User: A tyrosine on one strand marks the site of interest on the DUF2187 domain-containing protein from Bacillus. What makes a nanobody suit this surface?

Target: MERTISTIKQGDYVQFPHRKDSSLKLTGYVVNILTNTIVVDISEMILSGKYKDIDTRQVVKHGRYKKVRVRKNKAS

Starting nanobody: QVQLVETGGGLVQPGGSLRLSCAASGFDISYSTVGWARQVPGKGLEWVSRISTGGDTLYQDSVKGRFTISRDNAKSTVYLQMNSLKPEDTAVYYCAKFRIDDFEVEWLWGQGTQVTVSS

A model of the two together, with the target as the first chain:
Amino acid sequence: MERTISTIKQGDYVQFPHRKDSSLKLTGYVVNILTNTIVVDISEMILSGKYKDIDTRQVVKHGRYKKVRVRKNKAS
Amino acid sequence: QVQLVETGGGLVQPGGSLRLSCAASGFDISYSTVGWARQVPGKGLEWVSRISTGGDTLYQDSVKGRFTISRDNAKSTVYLQMNSLKPEDTAVYYCAKFRIDDFEVEWLWGQGTQVTVSS
Repeated sequence: MERTISTIKQGDYVQFPHRKDSSLKLTGYVVNILTNTIVVDISEMILSGKYKDIDTRQVVKHGRYKKVRVRKNKAS
Repeated sequence: QVQLVETGGGLVQPGGSLRLSCAASGFDISYSTVGWARQVPGKGLEWVSRISTGGDTLYQDSVKGRFTISRDNAKSTVYLQMNSLKPEDTAVYYCAKFRIDDFEVEWLWGQGTQVTVSS
């Protein structure tokens, strides 16, 4: 059985634990994909005021994040 | 309640330009990641561009260098400047607001505006 390679793409939303506090889950979108890591923008979480002193760009090793589903809803 | 109203679509020749506008109400766009997605005929919905709360932008590779997202927080308006348009850009374009919850990311999006690029 040929396995479709699961691909992470620029713009995908992911969730991952904070490197130093695994009880803290961070969510954002992929801005860059590197050989061993991805770069994730979490700026919306930071500006909501919940997460001070956390960089808006996070580097996450492959295997340490999961894609999250994006539900589509009409605003009106 | 959140509303997003897209305008500015139309028929344009290849190589032409259009500027899309999105009037947002019911939330403060200065605290949201906002962006544009499009529905290409025969394909699924795909993201086009996002602008973060801090002003950083992200573009799908097929539109980089041709499309520019911007916003005017005081007018609660998001823009997409589309230059060097190609037939492949033909789609319904949707303004989008992202909402992040515990285990859920949601696109809230409007009715859309049709962009047709044809000679």

Model: Every structure and outcome here is a model's prediction, plausible but untested by experiment. Numbering runs sequentially along each chain, not by an antibody scheme. Mutations are always in the binder, whose variable loops are CDR1, CDR2 and CDR3.

User: What comes of S to F at position 32, in CDR1, with L to K at position 108, in CDR3?

Model: The starting design, our current lead, has no reliable placement on the target, so its contacts are unknown. This variant ranks worse and is no easier to place.

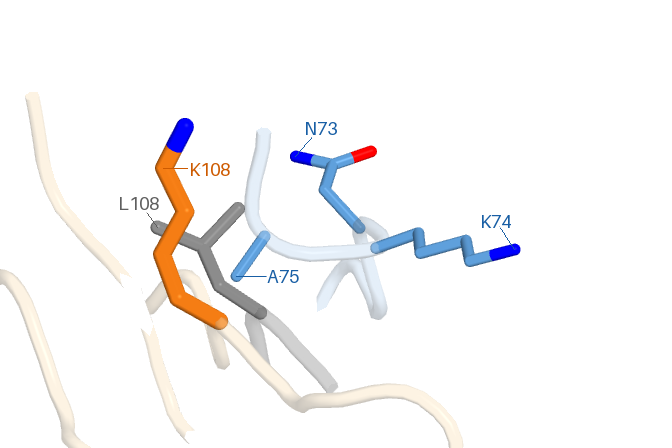
L to K at position 108 near target N73, K74 and A75, with the old side chain gray, the new one orange and target residues blue. Here and below, any dashes link polar atoms that lie close in one sampled model; the text counts only contacts that most of the models share.

User: And T to E at position 33, in CDR1, with L to N at position 58, in CDR2?

Model: Neither original residue has a known partner. The pair ranks lower, and without a dependable pose, contacts cannot say why.

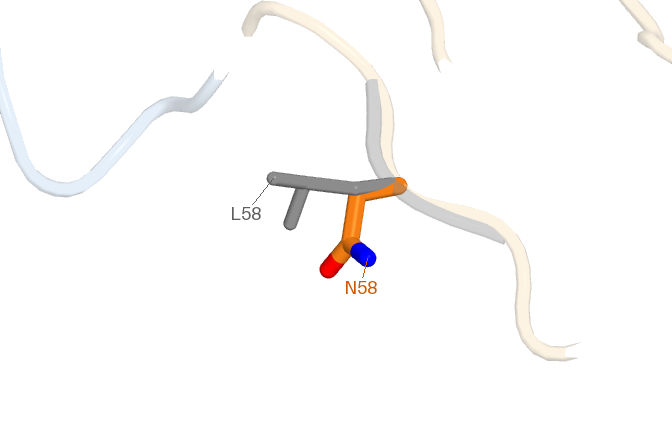
L to N at position 58, with the old binder overlaid on the new pose.

User: What about I to V at position 100, in CDR3?

Model: The isoleucine's contacts are uncertain. Shortened by one carbon, the design ranks about the same and stays unplaced, so the lead is unchanged.

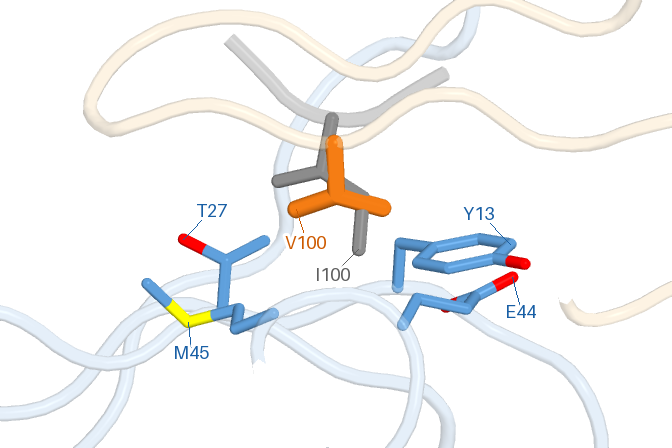
I to V at position 100, beside target Y13, T27, E44 and M45.

User: How does D to P at position 102, in the same loop, fare?

Model: The aspartate has no established contact, and the variant ranks level with the lead. Proline restricts the backbone, but no clear pose emerges and it is not kept.

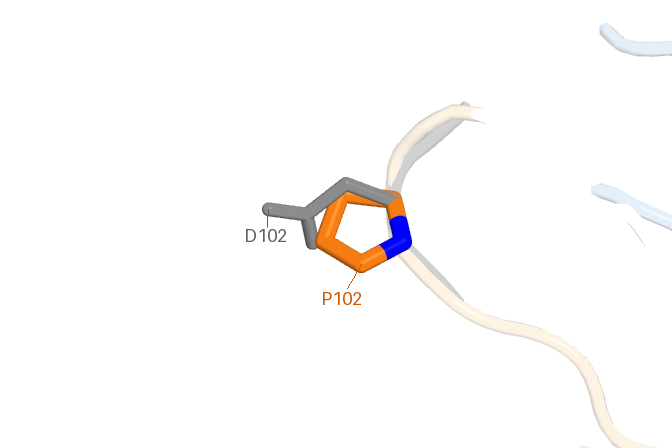
D to P at position 102, with no target residue near enough to draw.

User: What of W to Y at position 107 with L to G at position 108?

Model: These CDR3 residues also lack known partners. The variant ranks worse, and its placement is too doubtful to blame either smaller residue.

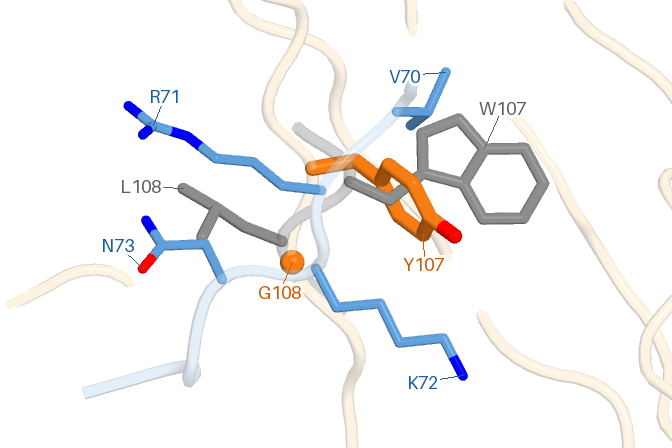
W to Y at position 107 and L to G at position 108, along target V70 to N73.

User: And S to R at position 52 with T to S at position 53, in CDR2?

Model: Again the original contacts are unknown. This pair ranks lower, with no trustworthy pose to explain it, leaving the starting design as the current lead.

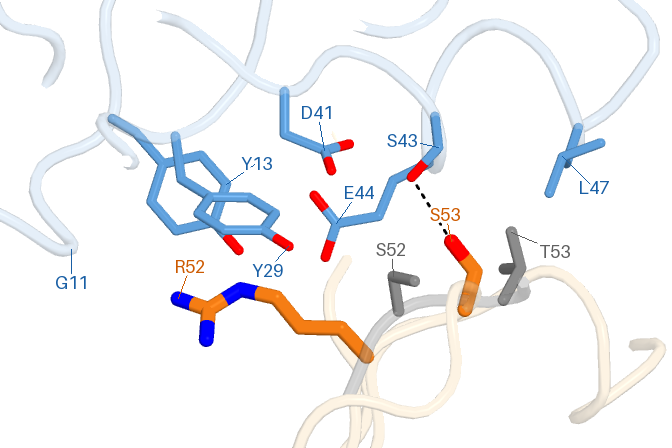
S to R at position 52 and T to S at position 53, near target Y29, D41, S43 and E44.

User: What about S to G at position 30, in CDR1, with G to T at position 54, in CDR2?

Model: Neither has a defined contact beforehand. The variant ranks better and becomes the current lead, now with a credible pose. Binder G30 grazes target L47, while binder T54 brushes target S43 and T56. Such light contacts suggest an effect on loop shape, as one loop gains a flexible glycine and the other loses one. Both mutations carry forward, their separate contributions unknown.

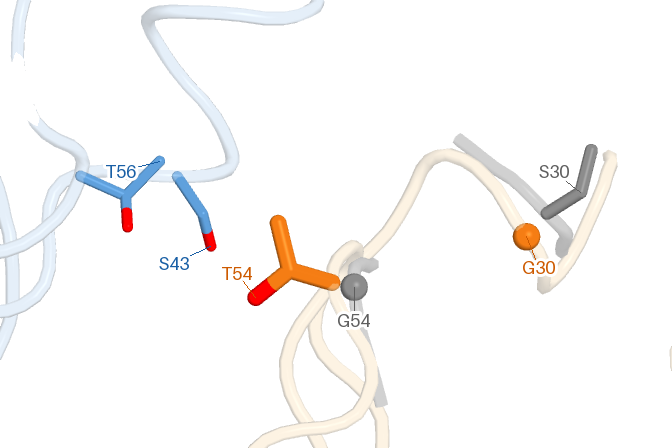
G to T at position 54 and S to G at position 30, with target S43 and T56.

User: What happens with S to E at position 32 and R to F at position 50?

Model: Binder S32 lightly touches target E44, and R50, in CDR2, rests against target G11 and hydrogen bonds to its backbone. The variant ranks far worse and loses its defined pose. Phenylalanine cannot make that bond, and glutamate may repel target E44, so either could be responsible.

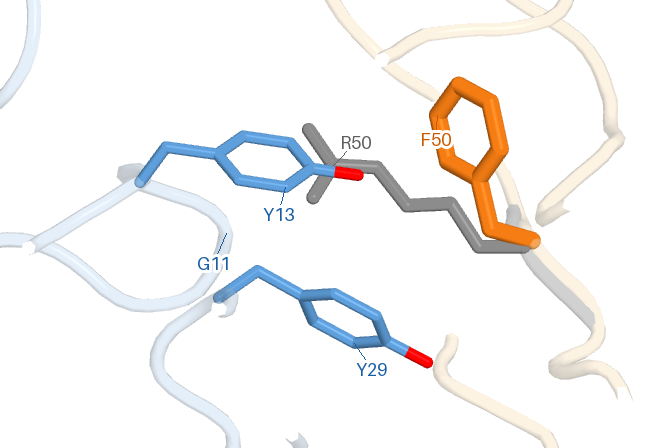
R to F at position 50, overlaid on the earlier pose beside target G11, Y13 and Y29.

User: What does D to P at position 102 do in this lead?

Model: The aspartate just reaches target Q15. The variant ranks about the same and is set aside. The proline's backbone hydrogen bonds to target Q15 and binder Q111 bonds to target K74, while binder Q3 leaves target S76, apparently for no net benefit.

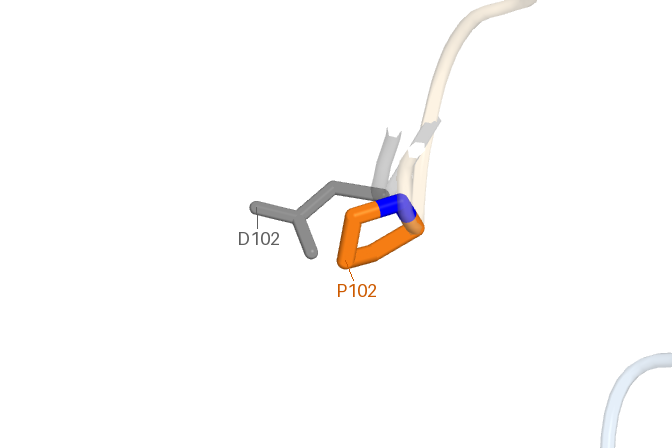
D to P at position 102, with no target residue within drawing range.

User: And W to M at position 107?

Model: The tryptophan lies against target V70 and K72, its backbone hydrogen bonded to those of target R71 and N73. Methionine ranks far better and joins the current lead. It keeps the backbone bonds and the K72 contact but gives up V70. Elsewhere, binder R50 gains target Y29 and binder Q3 loses target S76. A slim, flexible, nonpolar side chain probably fits beside this strand pairing more easily than a rigid ring.

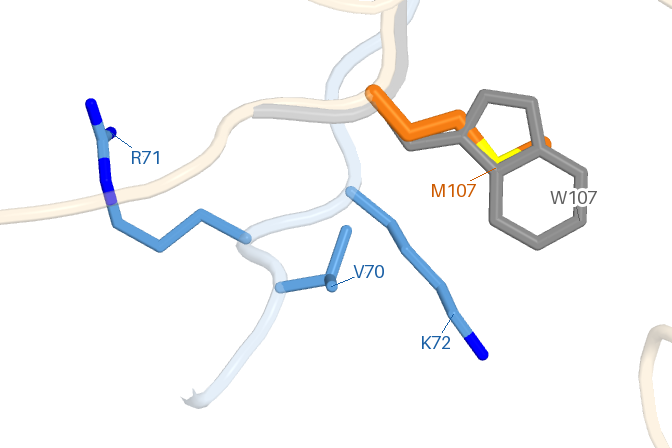
W to M at position 107, beside target V70, R71 and K72.

User: What about M to H at position 107?

Model: The methionine pairs with the target strand and leans on its K72. With histidine, the design ranks far lower and can no longer be placed reliably. A polar ring seems a poor substitute along the lysine's hydrocarbon stem, so methionine stays.

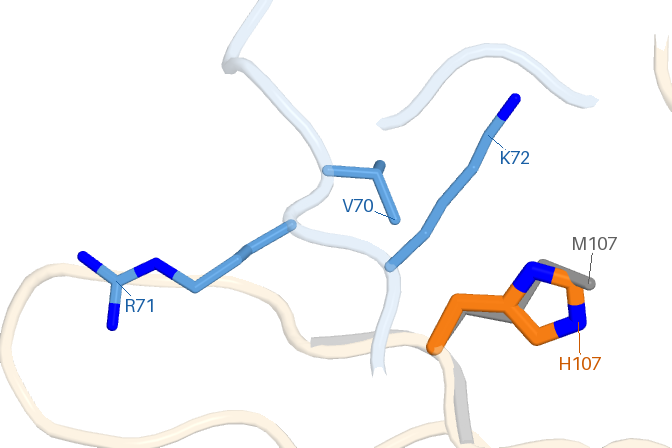
M to H at position 107, beside target V70, R71 and K72.

User: How about Y to E at position 31 with S to H at position 52?

Model: Binder Y31, in CDR1, sits against target L47, and binder S52 skims target Y29, D41 and S43. The pair ranks far worse. Glutamate hardly reaches the leucine, plausibly sacrificing hydrophobic contact. Histidine meets target Y29, but binder T33 loses that ring, and binder V2 and L4 release target S76 and A75. Both mutations may contribute.

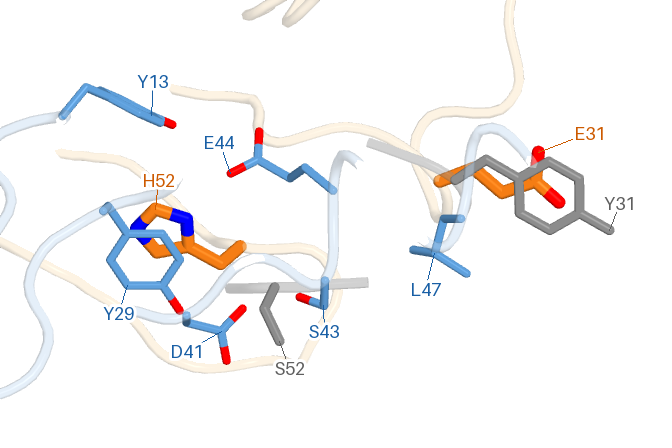
S to H at position 52 and Y to E at position 31, near target Y29, D41, S43 and L47.

User: And S to H at position 52 with D to T at position 101?

Model: The serine has those same faint contacts, while D101, in CDR3, has no consistent partner. This variant ranks lower. Threonine grazes target T27, and histidine again meets target Y29, with the same losses at binder V2, L4 and T33. New contacts from binder L45 to target K72 and binder L108 to target A75 apparently do not compensate.

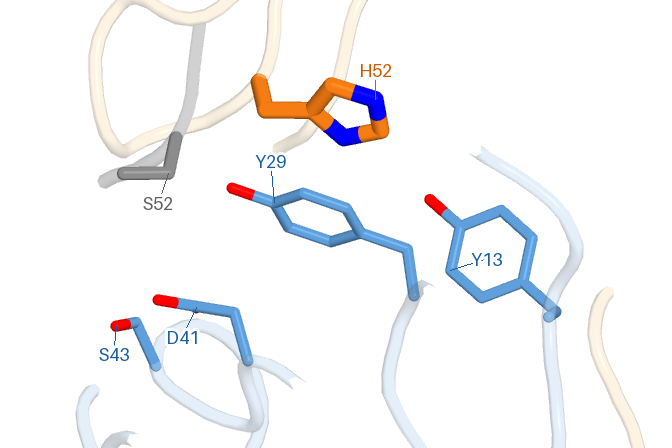
S to H at position 52, among target Y13, Y29, D41 and S43.

User: What of T to A at position 33 with S to R at position 52?

Model: Binder T33 presses on target Y29 and hydrogen bonds to target E44, while the serine only brushes the surface. The result ranks far worse, with no dependable pose. Alanine removes the bonding hydroxyl and arginine may crowd the site, but their effects cannot be separated.

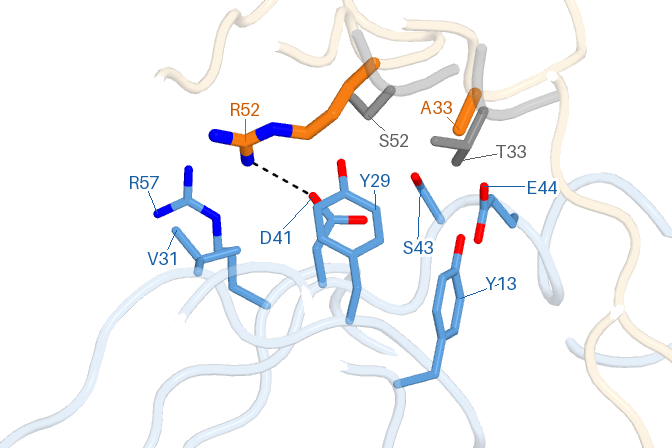
S to R at position 52 and T to A at position 33, near target Y29, D41, E44 and R57.

User: What about F to Y at position 98 with D to P at position 102?

Model: In CDR3, F98 rests on target Y13 and D102 skims target Q15. The variant ranks higher, and both mutations enter the current lead. Tyrosine keeps the aromatic contact, while proline has no steady partner. Proline alone makes little difference in earlier leads, which hints at the tyrosine, but that mutation is not isolated and no new contact explains the gain.

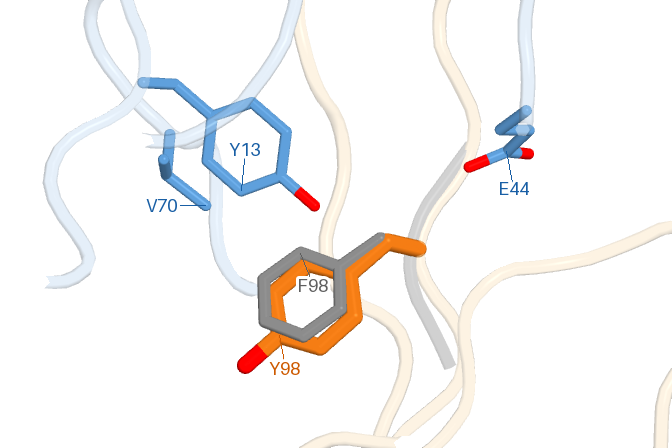
F to Y at position 98, with target Y13, E44 and V70.

User: And L to H at position 58 with D to Q at position 101?

Model: The leucine lies across target Q10, Y29 and V31, and the aspartate has no lasting contact. The pair ranks about level and is not adopted. Histidine keeps target Y29 and V31 and hydrogen bonds to target D41, while glutamine stays free. Binder D61 gains bonds to target Q10, but losses that include the salt bridge from binder D56 to target R57 may cancel the benefit.

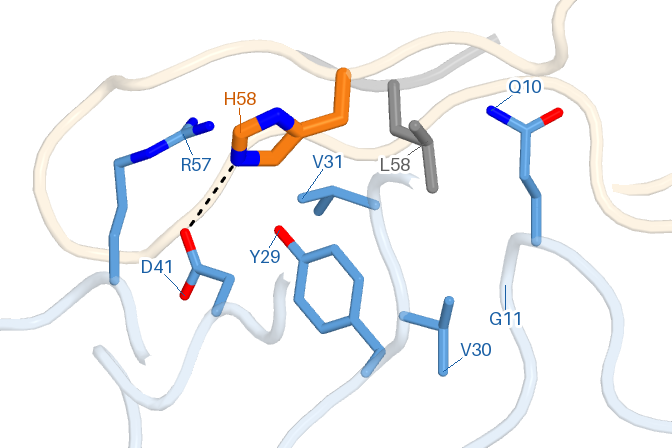
L to H at position 58, near target Q10, Y29, V31 and D41.

User: What does S to H at position 52 do alone?

Model: The serine sits at the edge of target Y29, D41 and S43. Histidine ranks worse. It settles against Y29, and binder E106 gains a salt bridge to target R71, but binder Y31 loses target L47 and binder V2 and L4 again let go. The larger side chain may shift the whole binder.

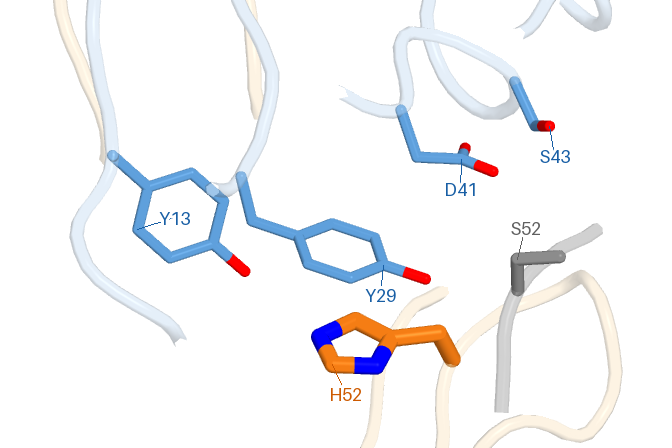
S to H at position 52, beside target Y13, Y29, D41 and S43.

User: How about I to V at position 100 with D to T at position 101?

Model: The isoleucine contacts target T27 and E44, while the aspartate remains unengaged. Ranking better, this variant becomes the current lead. Valine keeps both contacts and adds target Y13, and threonine brushes target T27. Binder P102 now nestles against target K25 and M45, its backbone hydrogen bonding to target T27. The loop seems to seat more closely, though neither mutation can take sole credit.

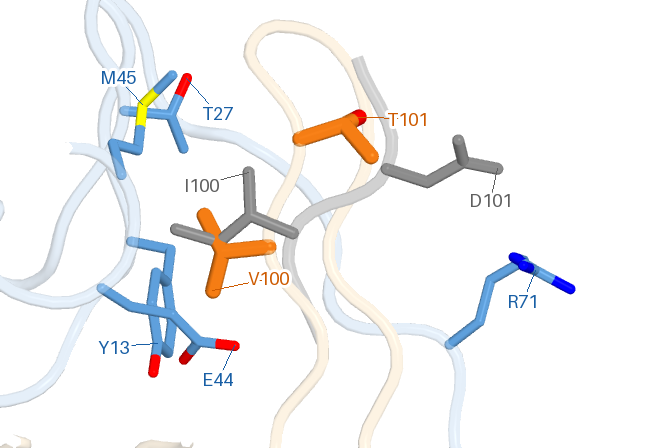
I to V at position 100 and D to T at position 101, near target Y13, T27, E44 and M45.

User: And I to V at position 29 with S to H at position 52?

Model: In CDR1, I29 has no regular target contact, and binder S52 still skims target Y29, D41 and S43. The variant ranks about the same, so the lead holds. Valine stays unengaged, while histidine meets target Y29 and hydrogen bonds to target E44. That bond may help offset packing lost at binder L4, Y31 and T33.

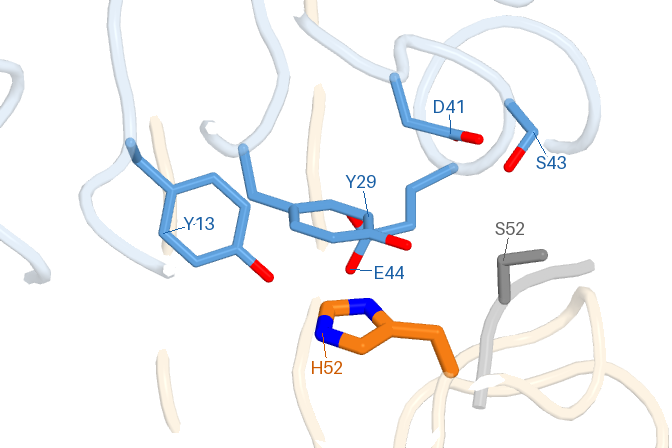
S to H at position 52, with target Y13, Y29, D41, S43 and E44.

User: Which design ranks highest overall?

Model: The current lead, which ranks far better than the start and has a confidently predicted interface. It carries G30, T54, Y98, V100, T101, P102 and M107.

Final nanobody: QVQLVETGGGLVQPGGSLRLSCAASGFDIGYSTVGWARQVPGKGLEWVSRISTTGDTLYQDSVKGRFTISRDNAKSTVYLQMNSLKPEDTAVYYCAKYRVTPFEVEMLWGQGTQVTVSS

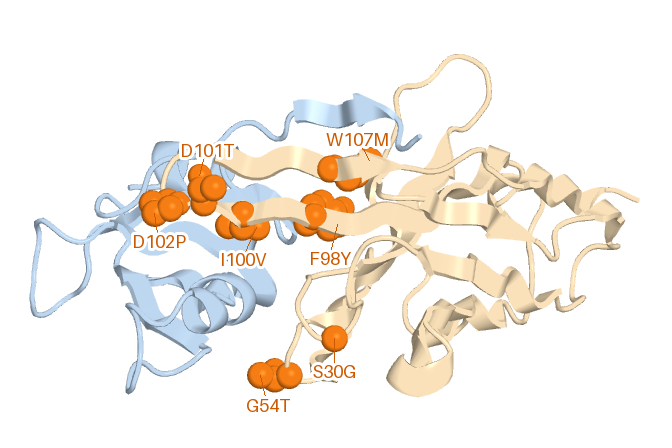
The whole final complex, with the target pale blue, the binder pale orange and side chains that differ from the start as orange spheres.

User: So what does this target want from a binder?

Model: The predictions favor backbone pairing, with binder V105, M107 and framework W109 running along target R71, N73 and A75, and binder V2 holding target S76. The clearest side-chain preference is flexible, nonpolar methionine at position 107 over tryptophan or histidine. Nearby, acidic binder E104 complements target R71.

Around target Y13, they favor an aromatic residue at binder position 98 and compact V100, T101 and P102 in the loop. Target Y29 is covered by binder T33, R50 and L58, with the threonine also hydrogen bonding to target E44 and the arginine to the backbone of target G11. Binder Y31 supplies a ring for target L47, and binder G30 and T54 are favored as a pair.

Position 52 is best left small, since larger residues never rank higher and histidine's local gains come with losses elsewhere. The predictions also discourage glutamate at positions 31 and 32 and removing the hydrogen-bonding side chains at 33 and 50, although those warnings rest on paired mutations.